# A helical minibinder against a MepB domain protein

## The starting design

The starting design is a 76-residue minibinder that lays its fourth helix across a MepB domain-containing protein from Alphaproteobacteria.

Target sequence: MNIQETIKYIYEPCKLTCTQPVIDKNCIDYLGCSLKINNQHVIFRVAKTTPTKFGQFVTLWKRVNNSLPLPFHIDDYIDFCVVNVSKGSEVGQFVFSKSVLVKHGVLASKNTKGKCAFRVYHPWDIVTSTQAIRTQKWQLNYFHSFDLEKSLDIKRILSLYS

Starting binder sequence: QEEKLSREQAIKALAEQAGQFEEPFKKLKNDDKFDKELNAFVKKVSESEASSSDLLSYQAFDAFIKFLDEYSADDD

Structure prediction before any mutation:
């Protein structure tokens, strides 16, 4: 589900105000863009399944003045990183706030290097490794799924974007 | 210091600097099989970007990060 479909089927019904998305040329393969949702800065991605590992893969990096690619940093203008996932007819979304991204080492800070890529573990896969199970457990605290034929869980969605 | 890097040098520097792939590189450093596969990957990317500068393209870096992830442990 791309950003335009996400605006139409999720954000508009929840009455979340969205600016026009700006394509992130650093991440076209993951349908990357940025926008504001209720004046909060959001980086949007669609994760991909890879053939050798469970979970879905997404990249998240920046380049400053022709530098080498770098992880995003706690001081960057990012309030959320939002990752859409799917499996068959199942569709869902991880909504990671800045504080969550820092806590789990995705954003760089004084004490962490950050990451240029990470995996998300939606609930429709059975993960078997200890680290993947632990990662899925905390990630699912920021997850919602939806069915276009059913009403949205608006309260859940709004709580994730608060 | 890094005004210009070859694609190969840039890819290796990113893998070492990313932190998340540091452990795979430590274990595979000087592994002939990994070095061959890394060099083959870099050549394939370079051929598809025939007119590009010494800097990595956005697509090449995304592909490189995916390549490194496939060499990391399954539980990450």
């Amino acid at each position: 589900m791309n950003i335009q479909e996400t605006i139409k089927y999720i954000y508009e019904p929840c009455k979340l105000t969205c600016t026009q998305p700006v394509i992130d040329k650093n991440c076209i393969d993951y349908l990357g863009c940025s926008l504001k949702i209720n004046n909060q800065h959001v980086i949007f991605r669609v994760a991909k399944t890879t053939p050798t590992k469970f979970g879905q893969f997404v990249t998240l990096w920046k380049r400053v003045n022709n530098s080498l690619p770098l992880p995003f940093h706690i001081d960057d203008y990012i309030d959320f990183c939002v990752v859409n996932v799917s499996k068959g007819s199942e569709v869902g979304q991880f909504v990671f706030s800045k504080s969550v991204l820092v806590k789990h080492g995705v954003l760089a800070s004084k004490n962490t290097k950050g990451k240029c890529a990470f995996r998300v573990y939606h609930p429709w896969d059975i993960v078997t490794s200890t680290q993947a199970i632990r990662t899925q457990k905390w990630q699912l605290n920021y997850f919602h799924s939806f069915d276009l034929e059913k009403s949205l869980d608006i309260k859940r969605i709004l709580s994730l974007y608060s | 210091q890094e005004e210009k890097l070859s694609r190969e040098q840039a890819i290796k520097a990113l893998a070492e600097q990313a932190g998340q792939f540091e452990e795979p590189f430590k274990k595979l450093k000087n592994d002939d099989k990994f070095d061959k596969e890394l060099n083959a990957f870099v050549k394939k990317v370079s051929e598809s970007e025939a007119s590009s500068s010494d800097l990595l393209s956005y697509q090449a870096f995304d592909a490189f990060i995916k390549f490194l992830d496939e060499y990391s442990a399954d539980d990450d």

Along that helix, Phe61 rests against the target's Trp61, Pro69 and Cys116, while Asp62 hydrogen-bonds to target Thr59 and Trp61. Further on, the binder's Ile65, Lys66 and Asp69 cover target Phe57, and Asp69 forms salt bridges with target Lys53 and Arg119. From a separate binder loop, Gln20 hydrogen-bonds to the target backbone at Cys116 and Ala117.

All structures and binding outcomes here come from computational prediction, not from experiment. Every substitution is in the binder, and each mutant is built from and compared with the working design, the best one so far.

## The face of helix 4

With alanine in place of Leu14, leucine in place of Phe61 and isoleucine in place of Glu70, the interface is plausibly far less stable. No reliable binding arrangement emerges. Leu14 and Glu70 only graze the target beforehand, so suspicion falls on losing the ring beside target Trp61 and Pro69.

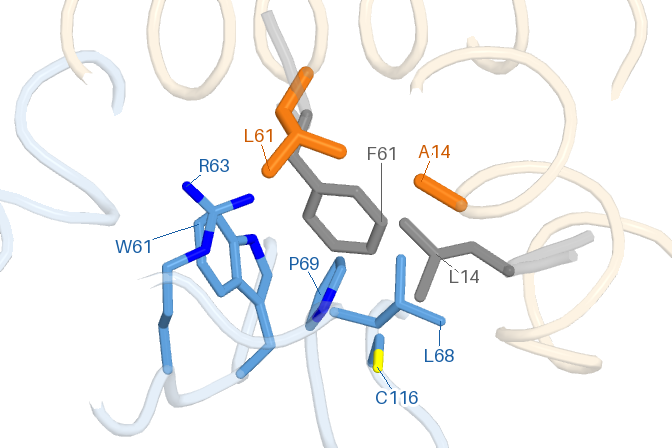
Leucine in place of Phe61 and alanine in place of Leu14 near target Trp61, Leu68 and Pro69, with old side chains gray, new ones orange and target residues blue. These views use one predicted model apiece and draw its polar contacts as dashes; the text follows the consensus of the predictions, so the two can differ.

A mutant with histidine in place of Gln20, leucine in place of Phe61, arginine in place of Lys66 and proline in place of Asp69 is predicted to bind far worse. It too cannot be placed with confidence. Proline has no charge to offer target Lys53 and Arg119 and tends to break helices, although the other substitutions also alter contacting residues.

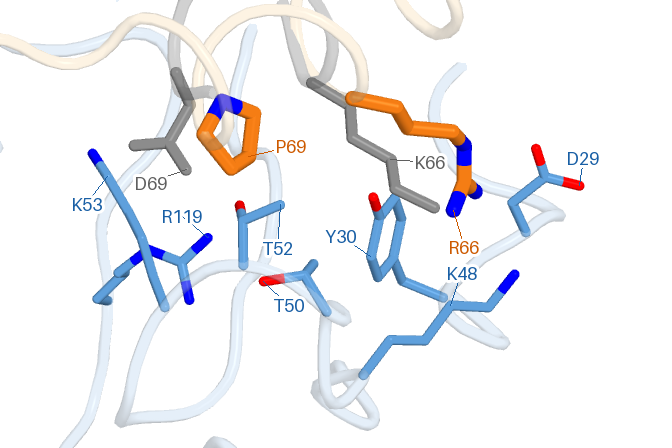
Proline in place of Asp69 and arginine in place of Lys66, laid onto the earlier design's pose near target Lys48, Lys53 and Arg119.

With methionine in place of Leu14, alanine in place of Glu22 and glutamate in place of Lys66, the complex is likely about as tight as before. Met14 settles against target Leu68 and Pro69, while position 22 stays clear of the interface. Glu66 keeps target Phe57 and adds a hydrogen bond to Tyr30 and a salt bridge to Lys48. These additions bring no evident gain, and the starting design is retained.

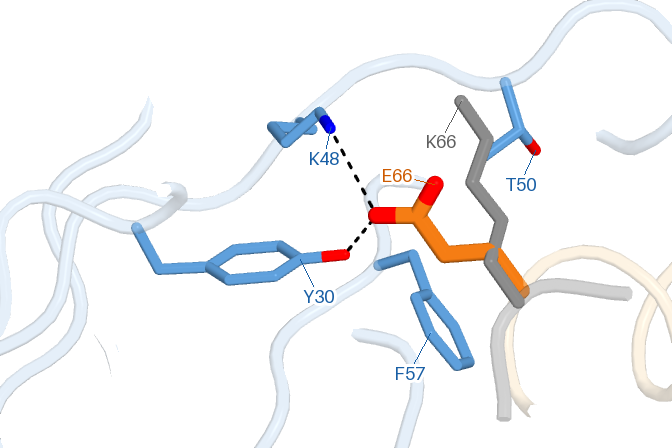
Glutamate in place of Lys66, with target Tyr30, Lys48, Thr50 and Phe57.

For asparagine in place of Ala18, asparagine in place of Asp62 and aspartate in place of Glu70, the predicted effect on binding is strongly favorable. Asp62 sits near the like charge of target Asp29; neutral Asn62 presumably relieves that repulsion, while keeping the bonds to target Thr59 and Trp61 and adding one to the Asn26 backbone. Asp70 gains a hydrogen bond to target Thr52 and a salt bridge to Arg119, whereas Asn18 remains marginal. The credit cannot be divided, and all three substitutions enter the working design.

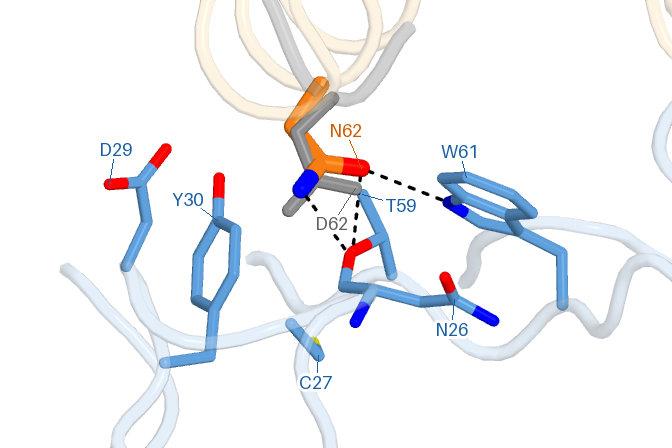
Asparagine in place of Asp62, with target Asn26, Asp29, Thr59 and Trp61.

## The Gln20 loop and the middle of the interface

Phenylalanine in place of Gln20, leucine in place of both Phe21 and Asn62, and asparagine in place of Asp74 together greatly weaken predicted binding. The binder shifts, and position 20 leaves the target. Leu62 still touches target Tyr30 and Trp61 but cannot hydrogen-bond, which suggests that fit alone is insufficient here. Asn74 also gives up a salt bridge to target Lys53.

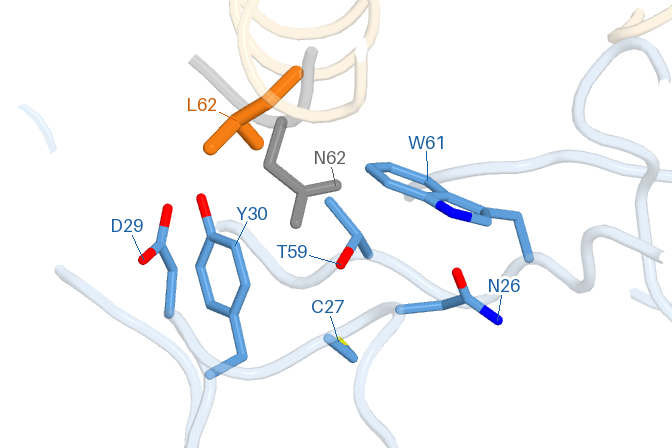
Leucine in place of Asn62, with target Asp29, Tyr30, Thr59 and Trp61.

The mutant with glutamine in place of Leu5, tryptophan in place of Gln20 and methionine in place of both Phe61 and Ile65 is probably a much weaker binder. Its position on the target is unresolved. All four original residues make contact, and flexible methionines may be poor replacements for the firmer shapes against target Trp61 and Phe57.

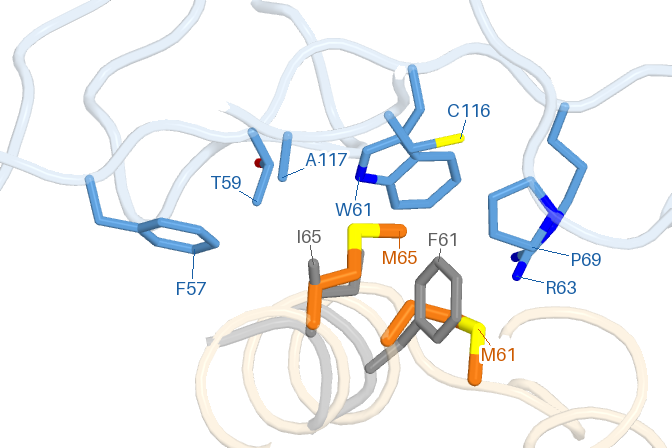
Methionine in place of Ile65 and Phe61, near target Phe57, Trp61 and Pro69.

With valine in place of both Ala13 and Gln20 and leucine in place of Asp69, the interface is plausibly much less stable. No dependable complex is obtained. Hydrocarbon side chains can reproduce neither the bond from Gln20 to the target Ala117 backbone nor the salt bridges of Asp69.

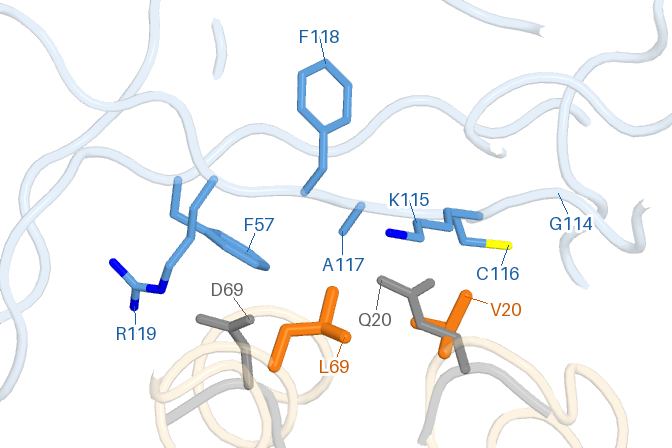
Leucine in place of Asp69 and valine in place of Gln20, near target Phe57, Ala117 and Arg119.

Given glutamate in place of both Gln17 and Lys66, leucine in place of Gln20 and tyrosine in place of Asp69, the design is expected to bind far worse. The model again finds no convincing placement. Glu66 is tolerated in an earlier mutant, so positions 20 and 69 are likelier causes.

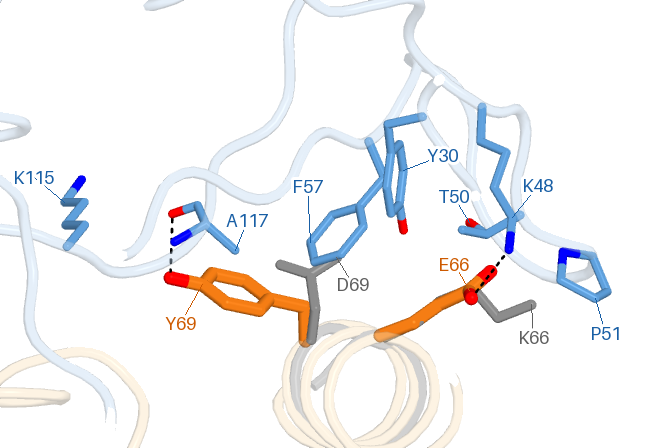
Tyrosine in place of Asp69 and glutamate in place of Lys66, near target Tyr30, Lys48 and Phe57.

## The target patch around Lys53 and Arg119

With glutamate in place of Asn18, tyrosine in place of Phe61 and threonine in place of Asp69, the complex is likely far looser. Glu18 reaches target Lys113, and Tyr61 retains the phenylalanine's partners. Thr69 keeps its backbone bond to target Lys53 but forfeits the salt bridges, perhaps because it is both neutral and too short to reach Arg119.

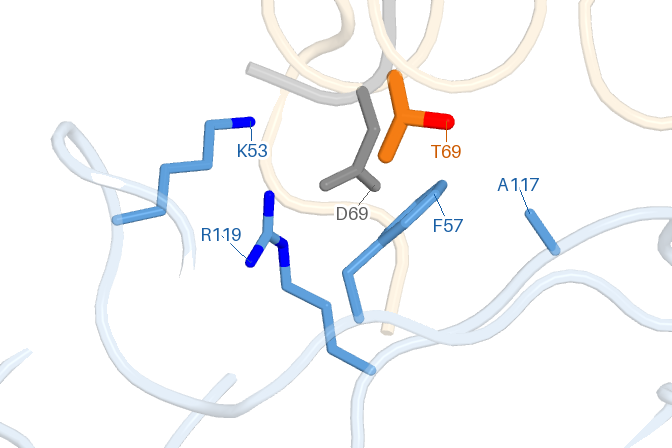
Threonine in place of Asp69, with target Lys53, Phe57 and Arg119.

For methionine in place of Leu5, alanine in place of Leu14, glutamate in place of Gln17 and glycine in place of Asp70, the predicted effect is unfavorable. Gly70 has no side chain to engage target Thr52 and Arg119. Met5 and Ala14 also lose their predecessors' packing, which a new contact between Glu17 and target Leu68 apparently cannot offset.

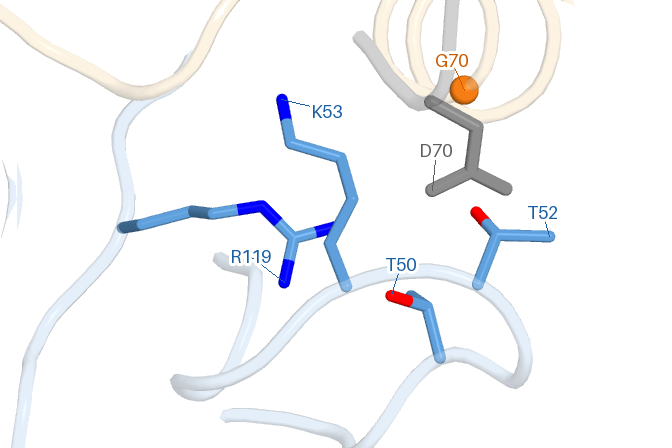
Glycine in place of Asp70, with target Thr52, Lys53 and Arg119.

Arginine in place of Lys4, histidine in place of Phe61, leucine in place of Asp74 and glutamine in place of Asp75 sharply weaken predicted binding. The bound arrangement is uncertain. Histidine brings polarity to the nonpolar contact with target Trp61 and Pro69, and the binder's tail loses negative charge; either might contribute.

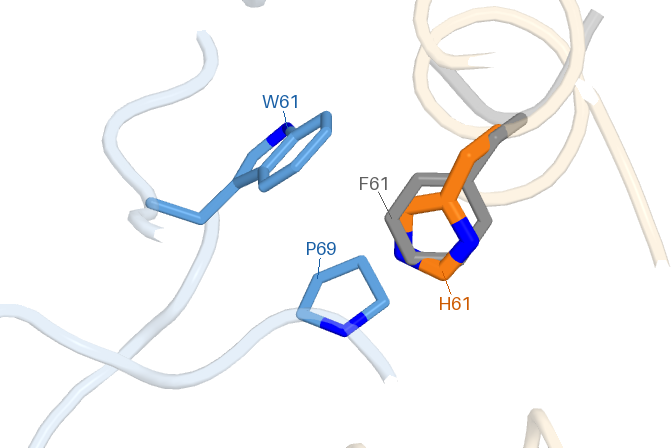
Histidine in place of Phe61, beside target Trp61 and Pro69.

The mutant with asparagine in place of Gln59, glutamine in place of Asp69 and glutamine in place of Ala73 is probably an equally good binder. Asn59 stays against target Asp29, and Gln73 makes no lasting contact. Gln69 exchanges the salt bridges for a hydrogen bond and packing with target Arg119, suggesting that polar engagement matters more here than charge itself. These substitutions are not carried forward.

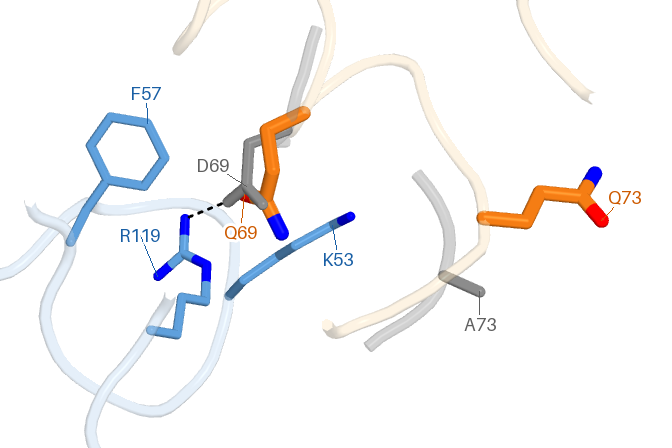
Glutamine in place of Asp69 and Ala73, with target Lys53, Phe57 and Arg119.

With valine in place of Asn62, tyrosine in place of Asp70 and tryptophan in place of Asp75, the interface is plausibly far less stable. The binder moves, leaving Val62 and Trp75 without steady partners. Tyr70 leans on target Thr52 but has neither the hydrogen bond nor the Arg119 salt bridge. As with Leu62, the loss of hydrogen bonding at position 62 may help unseat the helix.

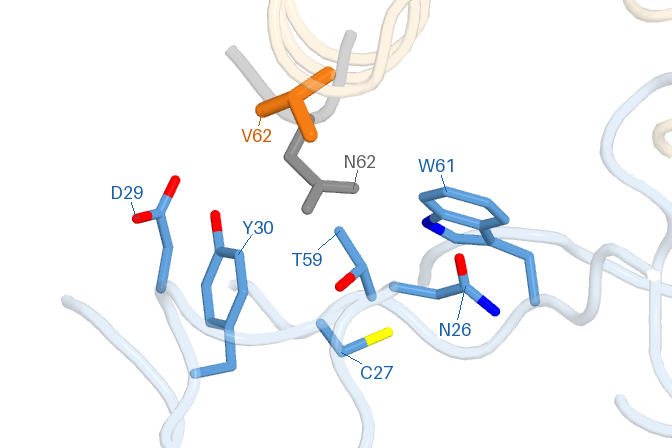
Valine in place of Asn62, with target Asn26, Tyr30, Thr59 and Trp61.

A mutant with glutamine in place of Lys12, isoleucine in place of Phe61, glutamate in place of Asp69 and asparagine in place of Asp70 is predicted to bind worse. Ile61 and Glu69 preserve their predecessors' contacts. Asn70 still bonds to target Thr52 but drops the Arg119 salt bridge, and the binder's first helix loses contacts with target Leu68 and Pro69. Either loss could account for the decline.

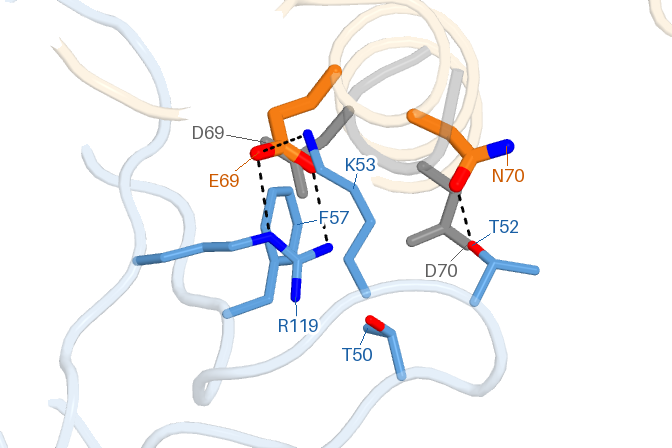
Glutamate in place of Asp69 and asparagine in place of Asp70, with target Thr52, Lys53 and Arg119.

## The binder's tail and the flanks of the site

With serine in place of Gln1, glutamate in place of Lys66, asparagine in place of Tyr71 and isoleucine in place of Asp74, the complex is likely much tighter. Glu66 adds a hydrogen bond to target Tyr30, and the unchanged Asp70 gains bonds to target Thr50 and the Thr52 backbone. Ile74 trades a salt bridge with target Lys53 for a backbone bond, while Ser1 and Asn71 have no steady partners. Glu66 brings no clear gain in earlier combinations, so it cannot be credited alone. All four substitutions join the working design.

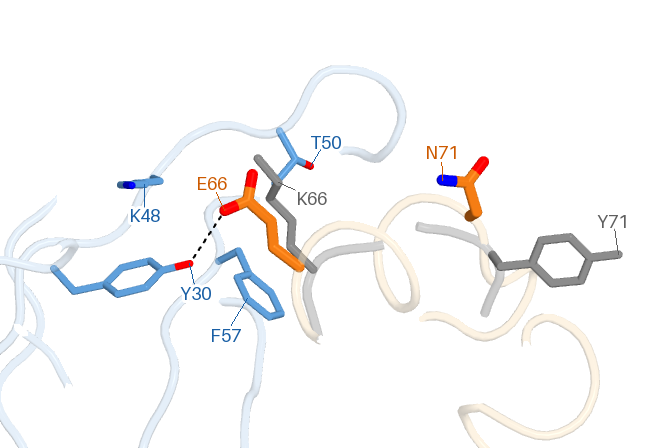
Glutamate in place of Lys66 and asparagine in place of Tyr71, with target Tyr30, Thr50 and Phe57.

For isoleucine in place of Glu16, methionine in place of Phe61 and asparagine in place of Asp76, the predicted effect is strongly unfavorable. In the working design, Asp76 forms a salt bridge with target Lys115 and hydrogen bonds involving Arg119, Tyr121, Gln131 and Thr135. Asn76 merely skims this site, suggesting that the charge helps hold the tail down. Met61 keeps the phenylalanine's partners, and Ile16 makes no steady contact.

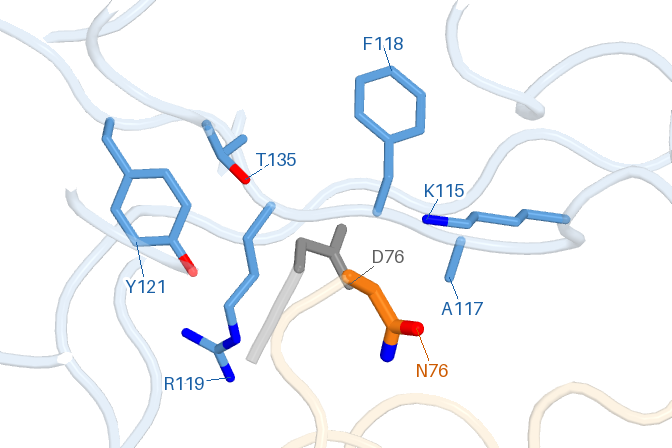
Asparagine in place of Asp76, with target Lys115, Arg119, Tyr121 and Thr135.

Isoleucine in place of Glu16, phenylalanine in place of Ser57 and isoleucine in place of Ser72 greatly weaken predicted binding. Ile16 meets target Leu68 and Leu70, Phe57 of the binder meets target Arg63 and Pro69, and Ile72 retains its backbone bond to target Lys53. However, the binder's Lys4, Leu5 and Gln9 lose their hold on target Arg63, Pro69 and Leu68, so the added bulk may displace existing contacts.

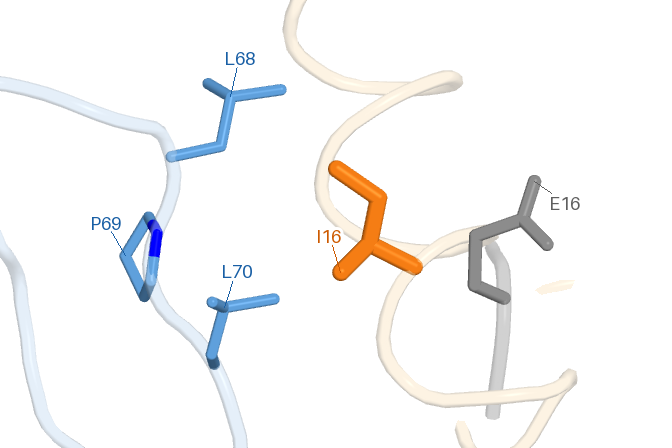
Isoleucine in place of Glu16, with target Leu68, Pro69 and Leu70.

The mutant with asparagine in place of Lys12, aspartate in place of Glu16 and glycine in place of Asp69 is probably a far weaker binder. Asn12 withdraws from target Leu68, while position 16 remains peripheral. Gly69 keeps only its backbone bond to target Lys53, losing Phe57 and Arg119, and may also loosen the helix. The binder's Asp76 loses its salt bridge to target Lys115 as well.

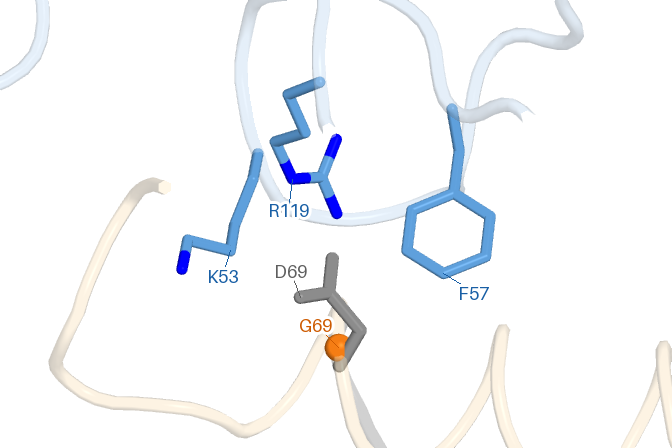
Glycine in place of Asp69, with target Lys53, Phe57 and Arg119.

## What the target favors

The best design carries Ser1, Asn18, Asn62, Glu66, Asp70, Asn71 and Ile74. Its interface is confidently modelled, and it is predicted to bind far better than the starting design.

Final binder sequence: SEEKLSREQAIKALAEQNGQFEEPFKKLKNDDKFDKELNAFVKKVSESEASSSDLLSYQAFNAFIEFLDDNSAIDD

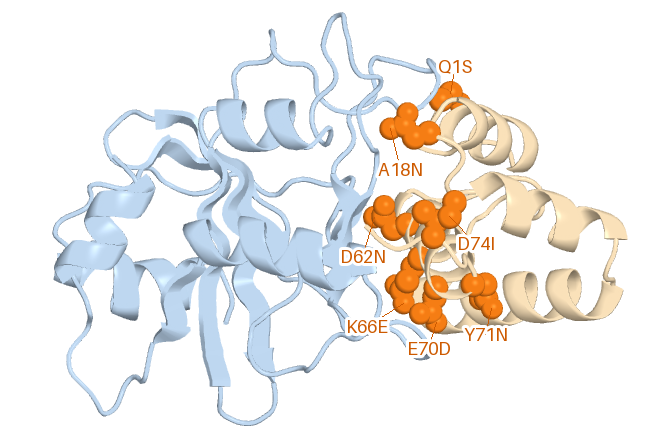
The whole final complex, with the target pale blue, the binder pale orange and side chains that differ from the start shown as orange spheres.

The predictions favor a fourth helix that combines nonpolar packing with well-placed polar groups, though no substitution is tested alone. Phe61 covers target Trp61 and Pro69, and every mutant that replaces it fares worse; Ile65 covers target Phe57. Position 62 appears to need a neutral hydrogen-bonding side chain, asparagine, that serves target Thr59 and Trp61 without repelling Asp29. Glutamate suits position 66, beside target Tyr30.

Toward the binder's C-terminus, the predictions favor acidic groups facing the target's basic residues: aspartate at 69, where glutamine is also tolerated, aspartate at 70 for target Thr50, Thr52 and Arg119, and aspartate at 76 for target Lys115. On the flank, the binder's Leu5, Gln9, Lys12 and Ala13 rest on target Leu68 and Pro69. Gln20 seems worth keeping, since every mutant replacing it does much worse, although its contacts in the best design do not explain why.

The predictions disfavor hydrophobic residues at 62, 69 and 70, glycine at 69 or 70, proline or threonine at 69, loss of charge at 76, and added bulk that crowds the binder's N-terminal contacts.